The target is an Hpt domain-containing protein from an unclassified Psychrosphaera.

Target sequence: MAIDGISQIDGFDTGLGIKNCMDDESLYLSIVGMYVTQLKQNVIDLQAQFDLSDWESYGKTCHSIKGASASVGAVKIQQESSVLEAAGKNSDELTISDLHNEFLQLLSTTYEALESL

Starting nanobody, numbered sequentially along the chain: QVKLEESGGGLVQAGGSLRLSCAASGSTDSLNGMGWFRQAPGKEREFVADIIVSGGKTYYADSVKGRFTIYRDNYKNTVYLQMNSLKPEDTAVYYCNALSFEGFSFYWGQGTQVTVSS

Backbone model:
């Protein structure tokens, strides 16, 4: 079942995500579909913002990722986006440069895994 | 703040059809999805269908698959639920719903009654 596949992804707490979705598994799957669409756009936006050194927008994009991740129970992405949100707000270029490529890889690997289900 | 206004409910005989409409107004730019729930007397509110704003992918509860179709008019921020082959079990108050990941907010309409007579 698709829920079991999502639970196998590192850093997903589907119990939390389904609870956030009124304990309805079909609703959860649709909200995960919304999450995939958002992550694809987020990867594009973060790369553009990084290339332009637009740390304010970078932080705002990470804020959006954090909220969406909390909703679906993607706790690993939620935690990492919180770090980068703060770094963006503080124009902490060193932290962003250290974490950026790994973070984008995590996002991309995650939405690819969700789509293969 | 998002406001949702439903219309299109009513009384119909089993096997008939109805189309529900829900217009969204207010701060609609942050919406990620729009859809429908229903609540029969004495029962919990249950998911019926929704549509993802970006890309338009749709999801349905098993009980309505093949009979109900959800679609959206992007220009009017309006979602529709076409309900065909209606059964008495479909009798409920139907609520429009919108979702935003911003604060993980669910917005609800006032509800519209659908009654399917046998």
């Amino acid at each position: 079942m698709a829920i079991d596949g999502i639970s196998q992804i590192d850093g997903f707490d589907t119990g939390l995500g389904i609870k956030n979705c009124m304990d309805d598994e079909s609703l959860y799957l649709s909200i995960v579909g919304m999450y995939v669409t958002q992550l694809k756009q987020n990867v594009i936006d973060l790369q553009a913002q990084f290339d332009l050194s637009d740390w304010e927008s970078y932080g705002k994009t990470c804020h959006s990722i954090k909220g969406a991740s909390a909703s679906v129970g993607a706790v690993k992405i939620q935690q990492e986006s919180s770090v980068l949100e703060a770094a963006g707000k503080n124009s902490d270029e060193l932290t962003i440069s250290d974490l950026h490529n790994e973070f984008l890889q995590l996002l991309s690997t995650t939405y690819e895994a969700l789509e293969s289900l | 703040q998002v406001k949702l206004e439903e219309s299109g409910g009513g009384l119909v005989q089993a096997g008939g059809s109805l189309r529900l409409s829900c217009a969204a107004s207010g701060s609609t730019d942050s919406l990620n999805g729009m859809g429908w729930f229903r609540q029969a007397p004495g029962k919990e509110r249950e998911f019926v269908a929704d549509i993802i704003v970006s890309g338009g992918k749709t999801y349905y509860a098993d009980s309505v698959k093949g009979r109900f179709t959800i679609y959206r008019d992007n220009y009017k921020n309006t979602v529709y639920l076409q309900m065909n082959s209606l059964k008495p079990e479909d009798t409920a108050v139907y609520y429009c719903n919108a979702l935003s990941f911003e604060g993980f907010s669910f917005y609800w309409g006032q509800g519209t009654q659908v009654t399917v007579s046998s």

Every structure and binding effect described here is computed rather than measured.

## Round 1: F104L

Is the F104L variant predicted to bind the target worse? Yes, worse. In CDR3, the F104 ring rests against target residues N20, I31 and S71, while leucine reaches only S71. The smaller side chain probably cannot span this patch, and the starting design remains the current lead.

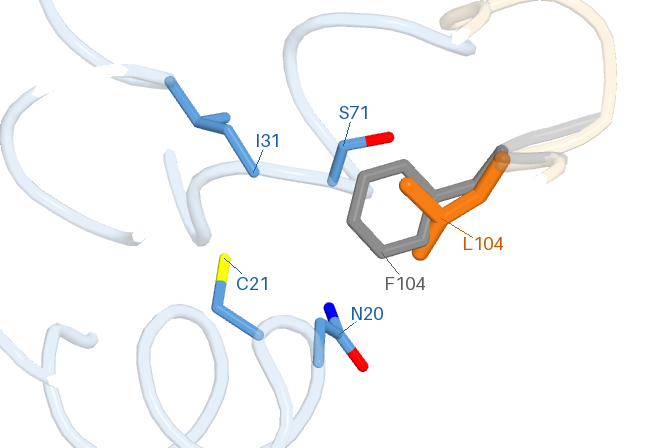
F104L beside target N20, C21, I31 and S71, with the old side chain gray, the new one orange and the target's residues blue. In every panel, a dashed line is a polar contact in that particular model; some don't hold up in repeat predictions, and the text doesn't count them.

## Round 2: Y59H

After Y59H, does predicted binding go down? Yes, a long way. Y59 in CDR2 lies against target L29 and S30, but histidine makes no lasting contact. Other contacts shift too, with binder F37 and F106 both losing target M22. A smaller, more polar ring seems a poor cover for this helix surface, so Y59 stays.

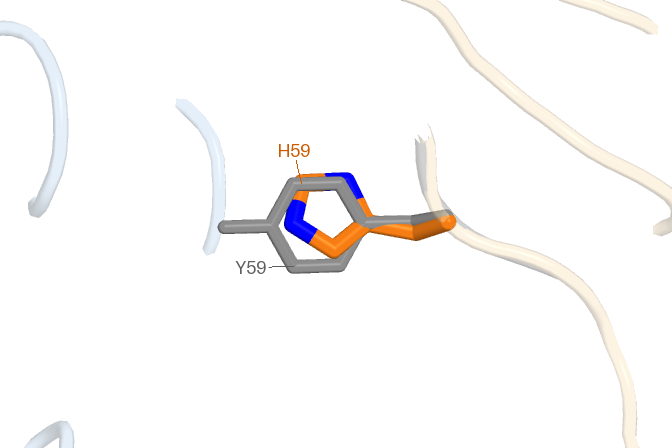
Y59H, with the old binder laid onto the new pose and no target residue close enough to draw.

## Round 3: I52D and K57S

Are I52D and K57S together predicted to strengthen or weaken binding? To strengthen it. In CDR2, I52 sits against target G33 and M34. Aspartate keeps the M34 contact and adds a hydrogen bond to target T37, although binder L99 loses touch with M34. Position 57, in the same loop, has no steady contact as lysine or serine.

Pairing a carboxylate with the threonine hydroxyl is a plausible source of the gain, but the two replacements are not tested apart. Both enter the current lead.

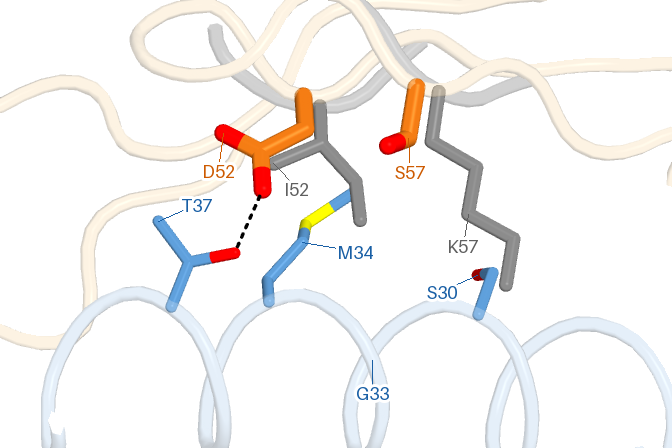
I52D and K57S with target S30, G33, M34 and T37.

## Round 4: G55D

For predicted binding, is G55D an upgrade or a downgrade? A large downgrade. G55 in CDR2 has no steady contact with the target, yet with aspartate there the complex cannot be modelled with confidence. Another negative charge near binder D50 and D52 may be unfavorable, though the contacts cannot show this. The replacement is dropped.

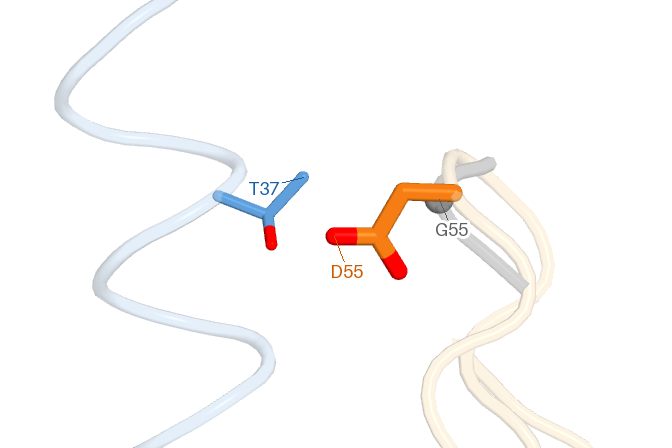
G55D near target T37, with the variant laid onto the earlier design's pose.

## Round 5: I51S and F101M

Is the variant with I51S and F101M expected to bind worse? Yes, far worse, and it has no reliable binding pose. I51 in CDR2 only grazes target M34, whereas F101 in CDR3 nestles among target I31, M34, Y35, A68 and S71.

Flexible methionine may fill that largely hydrophobic pocket less well than a flat ring, and serine could unsettle CDR2. Either might be responsible, and neither is kept.

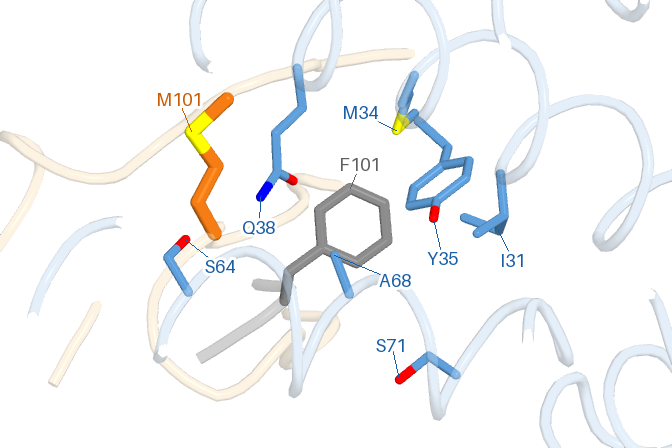
F101M with target I31, M34, Y35, Q38, S64, A68 and S71.

## Round 6: L31I

Does L31I bring predicted binding down? No, it stays about level. The binder's position 31, in CDR1, makes no sustained target contact with either side chain. Exchanging similar hydrophobic residues there seems to matter little, and the current lead keeps leucine.

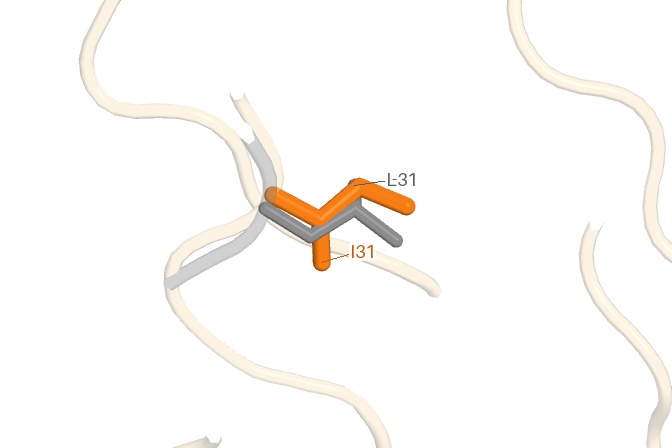
L31I, with no target residue near enough to draw.

## Round 7: S54A

Is S54A predicted to strengthen or weaken binding? To strengthen it. This CDR2 position just brushes target T37 both before and after, so the contacts do not explain the gain. Shedding a hydroxyl with no partner on the target might help. A54 joins the current lead.

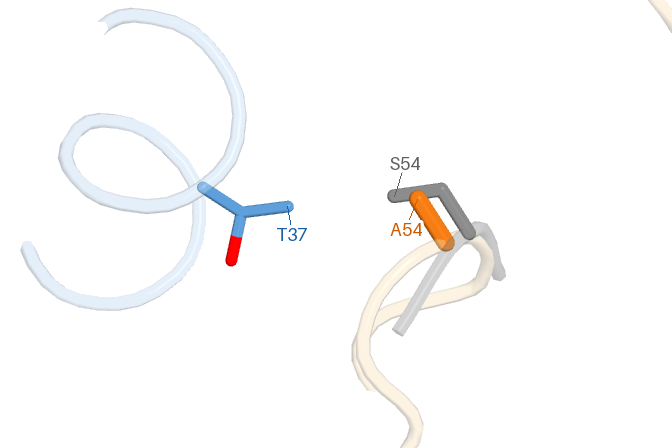
S54A beside target T37.

## Round 8: D50E and F101W

Does combining D50E and F101W give a predicted upgrade or downgrade? A large downgrade, with the nanobody in a different pose. In CDR2, D50 hydrogen-bonds to target S30 and touches M34, while the longer glutamate keeps only M34. In CDR3, tryptophan leaves the F101 pocket and lies against target K66 and G67.

Both replacements enlarge a side chain that may already fit closely. Their effects cannot be separated, and both are discarded.

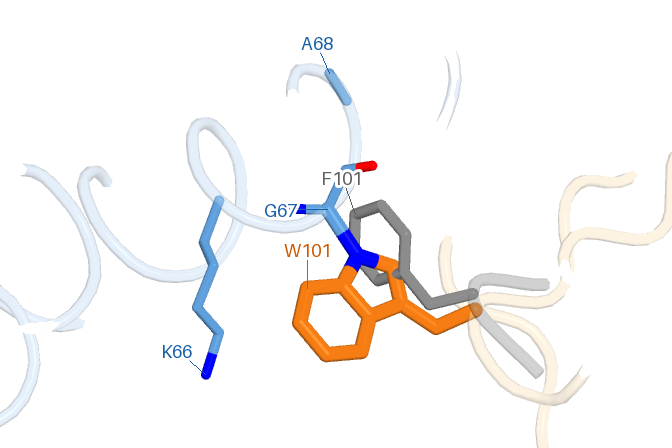
F101W with target K66, G67 and A68, the old binder laid onto the new pose.

## Round 9: G33A and D52S

Are G33A and D52S together expected to make binding worse? Yes, worse. At the binder's position 33 in CDR1, alanine turns a glancing contact with target M34 into a fuller one. Serine at 52 still touches M34 but loses the hydrogen bond to target T37, and binder F101 slips off target Y35.

New contacts elsewhere, including a hydrogen bond from binder E102 to target H63, apparently do not compensate. The lost T37 bond is one possible cause, though the added methyl could also contribute. The current lead is unchanged.

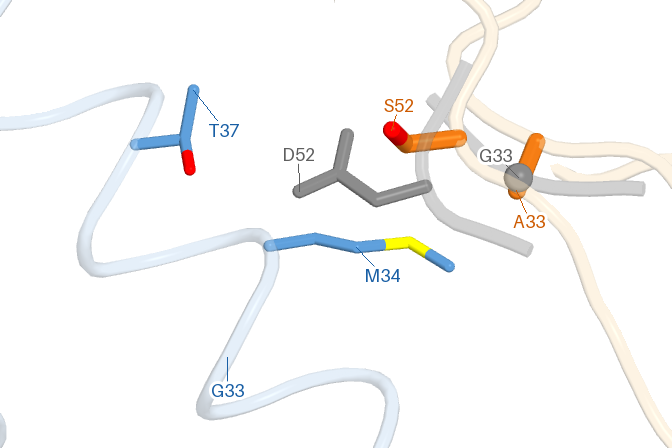
D52S and G33A with target G33, M34 and T37.

## Round 10: G55D

With A54 now next door, does G55D lower predicted binding? Yes, sharply. Glycine here lightly touches target T37, and the aspartate variant again yields no trustworthy pose. The repeat suggests that the trouble does not depend on having serine at 54. G55 stays.

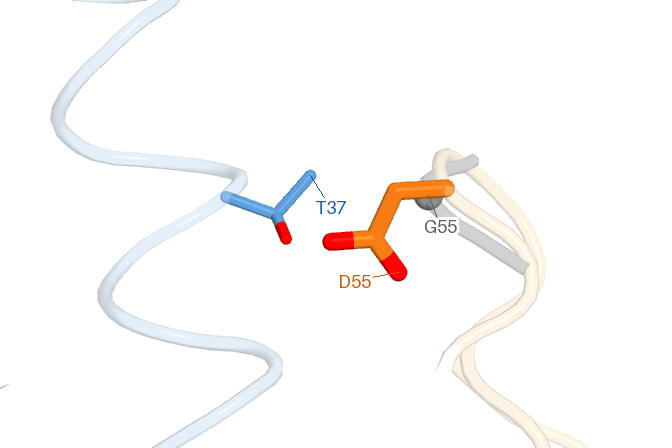
G55D near target T37, the variant overlaid on the earlier design's pose.

## Round 11: L99F

Is L99F predicted to strengthen or weaken binding? To strengthen it. In the current lead, L99 in CDR3 contacts only target I31, while phenylalanine reaches both I31 and M34. Binder F101 gives up target S71 and binder F104 gives up target I31, but covering these neighboring hydrophobic side chains with a broad ring seems worth the trade. F99 is carried forward.

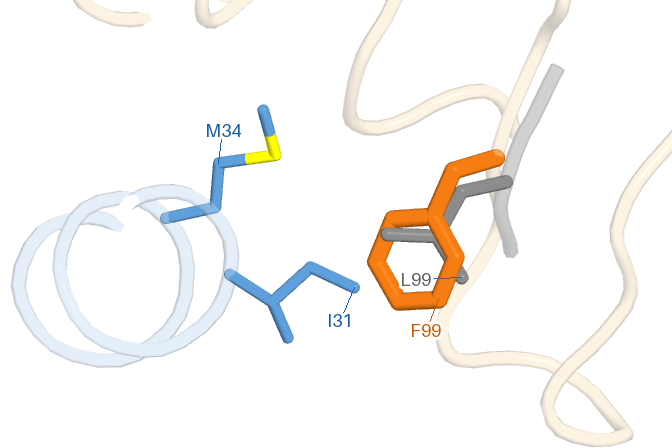
L99F against target I31 and M34.

## Round 12: F99Y

In the predictions, is F99Y an upgrade or a downgrade? A large downgrade. The pose changes, and tyrosine holds on to target M34 but loses I31. Its only addition is a hydroxyl, which may be too bulky here or costly to bury against a nonpolar surface. The current lead keeps F99.

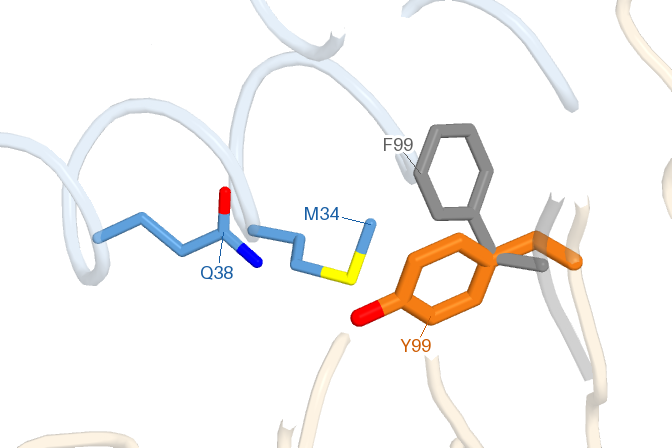
F99Y with target M34 and Q38, the old binder laid onto the new pose.

## Round 13: N32D and D52L

Is the variant with N32D and D52L predicted to bind worse? Yes, far worse, and in a different pose. N32 in CDR1 hydrogen-bonds to target Q38, but aspartate finds no steady partner. Leucine at 52 gives up target M34 and the T37 hydrogen bond, merely skimming target Q38 and S64.

Aspartate lacks asparagine's hydrogen-bond donor, and leucine's side chain cannot hydrogen-bond at all. Either loss could matter, and neither replacement is kept.

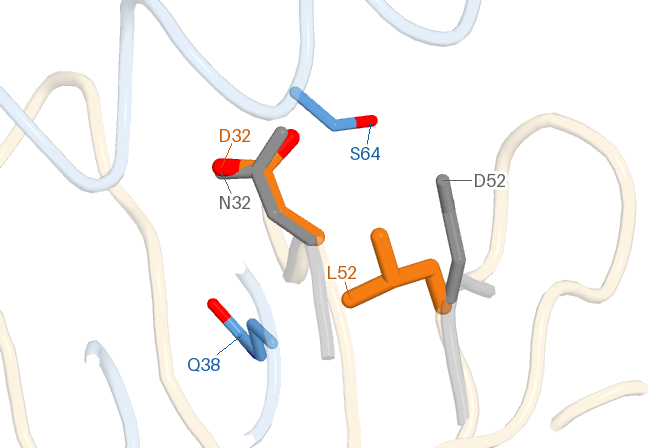
D52L and N32D with target Q38 and S64, the old binder laid onto the new pose.

## Round 14: G55N

After G55N, does predicted binding fall? No, it holds roughly level. Asparagine forms a hydrogen bond to target T37, which glycine hardly touches, yet brings no clear gain, so G55 stays. Since asparagine is about the size of aspartate, the G55D results probably reflect charge more than bulk.

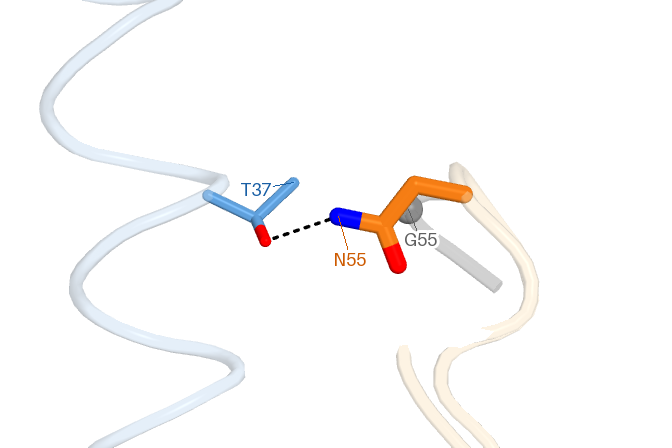
G55N beside target T37.

## Round 15: G33P

Is G33P predicted to strengthen or weaken binding? To weaken it greatly. The binder's G33 makes only faint contact with target M34, and the proline variant cannot be placed confidently on the target. Proline restricts the backbone and removes its NH, which may distort CDR1 right beside binder N32. Glycine is retained.

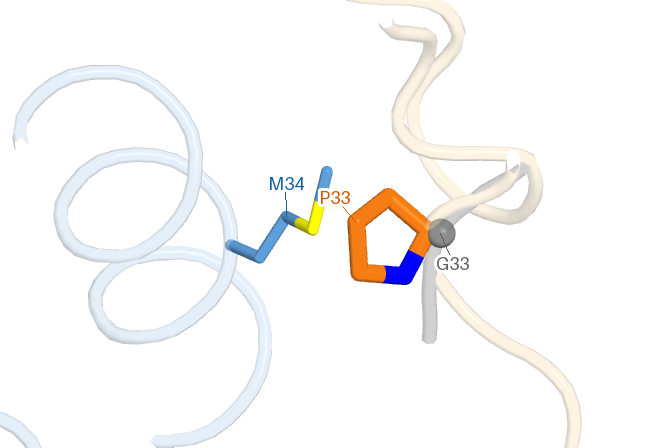
G33P near target M34, with the variant laid onto the earlier design's pose.

## Round 16: F101Y

Is F101Y a predicted upgrade or downgrade for binding? A large downgrade. F101 is now surrounded by target I31, M34, Y35, A68 and V72. Tyrosine hydrogen-bonds to the backbone of I31 and touches I31, Q38, A68 and S71, but loses M34, Y35 and V72. Satisfying the hydroxyl appears to cost much of the ring's hydrophobic packing, so F101 stays.

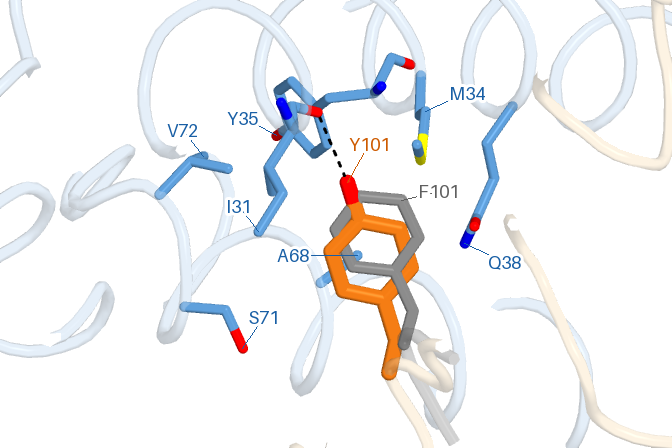
F101Y among target I31, M34, Y35, Q38, A68, S71 and V72.

## Round 17: Y59R and F99Y

Are Y59R and F99Y together expected to worsen binding? Yes, by a wide margin. Where Y59 simply rests on target S30, arginine hydrogen-bonds to its side chain and backbone and reaches target G33. Y99 keeps target I31 and M34 this time, but in the framework, binder F37 loses target M22 and F47 loses target D24 and S26.

F99Y alone already brings a large predicted loss, so all that can be said of arginine is that it does not rescue it. Both are dropped.

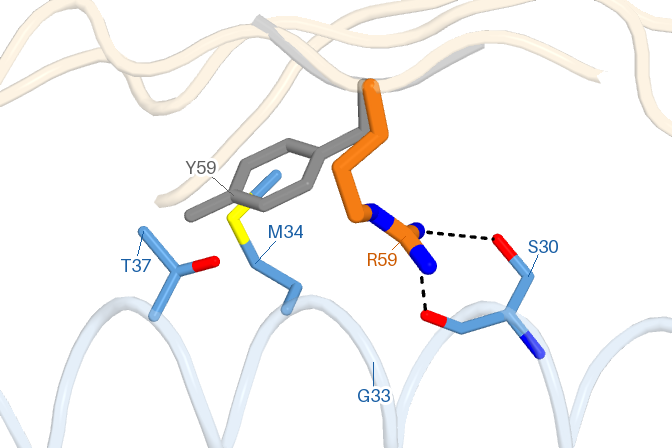
Y59R with target S30, G33, M34 and T37, the old binder laid onto the new pose.

## Round 18: N32Y

Does N32Y send predicted binding down? Yes, steeply. Tyrosine trades the hydrogen bond to target Q38 for bonds to the backbone of target M34 and Y35, and leans on M34 and Q38. Binder Y59 gains backbone bonds too, but D52 loses its bond to target T37 and F101 loses M34 and Y35. The bulky ring seems to displace more valuable interactions than it creates. N32 remains.

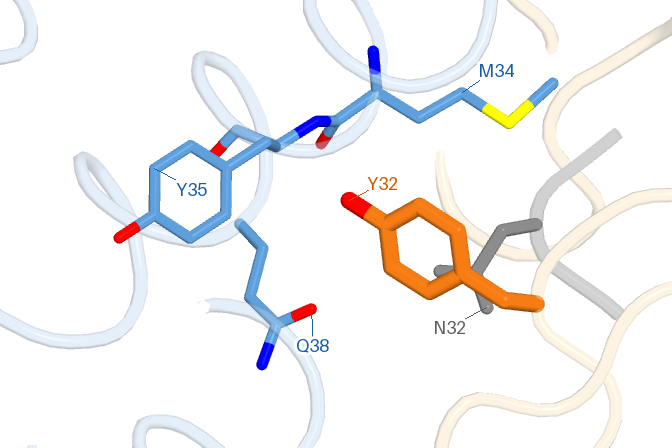
N32Y with target M34, Y35 and Q38.

## Round 19: N32I and Y59L

Are N32I and Y59L predicted to strengthen or weaken binding? To weaken it greatly. Isoleucine touches target M34 but cannot hydrogen-bond to Q38. Leucine at 59 keeps the contact with target S30, while binder F47 loses target D24 and L27. The missing Q38 bond echoes the other replacements at 32, although Y59L may share the blame. Neither is adopted.

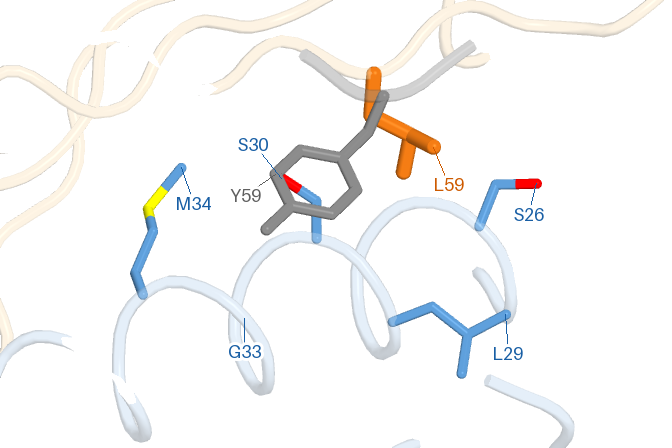
Y59L with target S26, L29, S30, G33 and M34.

## What this target wants

The best design comes from round 11 and carries I52D, S54A, K57S and L99F. It is predicted to bind far better than the starting nanobody, with a confidently modelled interface.

Final sequence: QVKLEESGGGLVQAGGSLRLSCAASGSTDSLNGMGWFRQAPGKEREFVADIDVAGGSTYYADSVKGRFTIYRDNYKNTVYLQMNSLKPEDTAVYYCNAFSFEGFSFYWGQGTQVTVSS

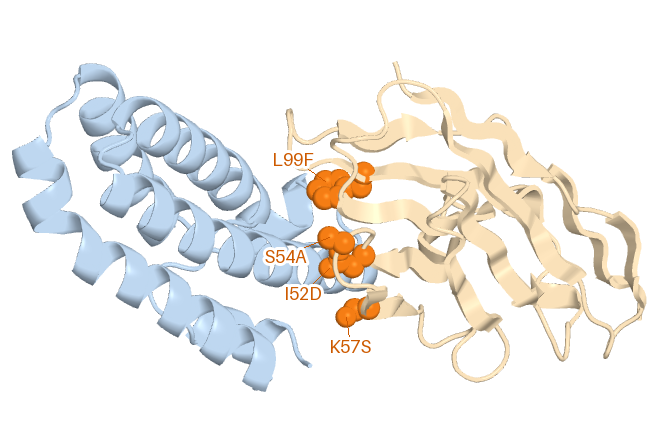
The whole final complex, with the target pale blue, the binder pale orange and the side chains that differ from the start as orange spheres.

The predictions favor phenylalanines across the target's largely hydrophobic helical face. Binder F99 covers target I31 and M34, F101 fills the pocket among I31, M34, Y35, A68 and V72, and F104 spans N20 and S71. Binder F37, F47, F106 and W108 together cover the area around target M22 and L27, though none is tested by replacement.

Alongside these rings, the favored design uses short polar side chains: binder N32 bonds to target Q38, D50 to S30 and D52 to T37. On the binder, tyrosine is preferred over histidine at 59, and alanine over serine at 54.

The predictions argue against tyrosine at binder positions 32, 99 and 101, leucine at 104, proline at 33 and aspartate at 55. Above all, they favor preserving the rings' fit and the existing polar pairs over adding a hydrogen bond that disturbs them.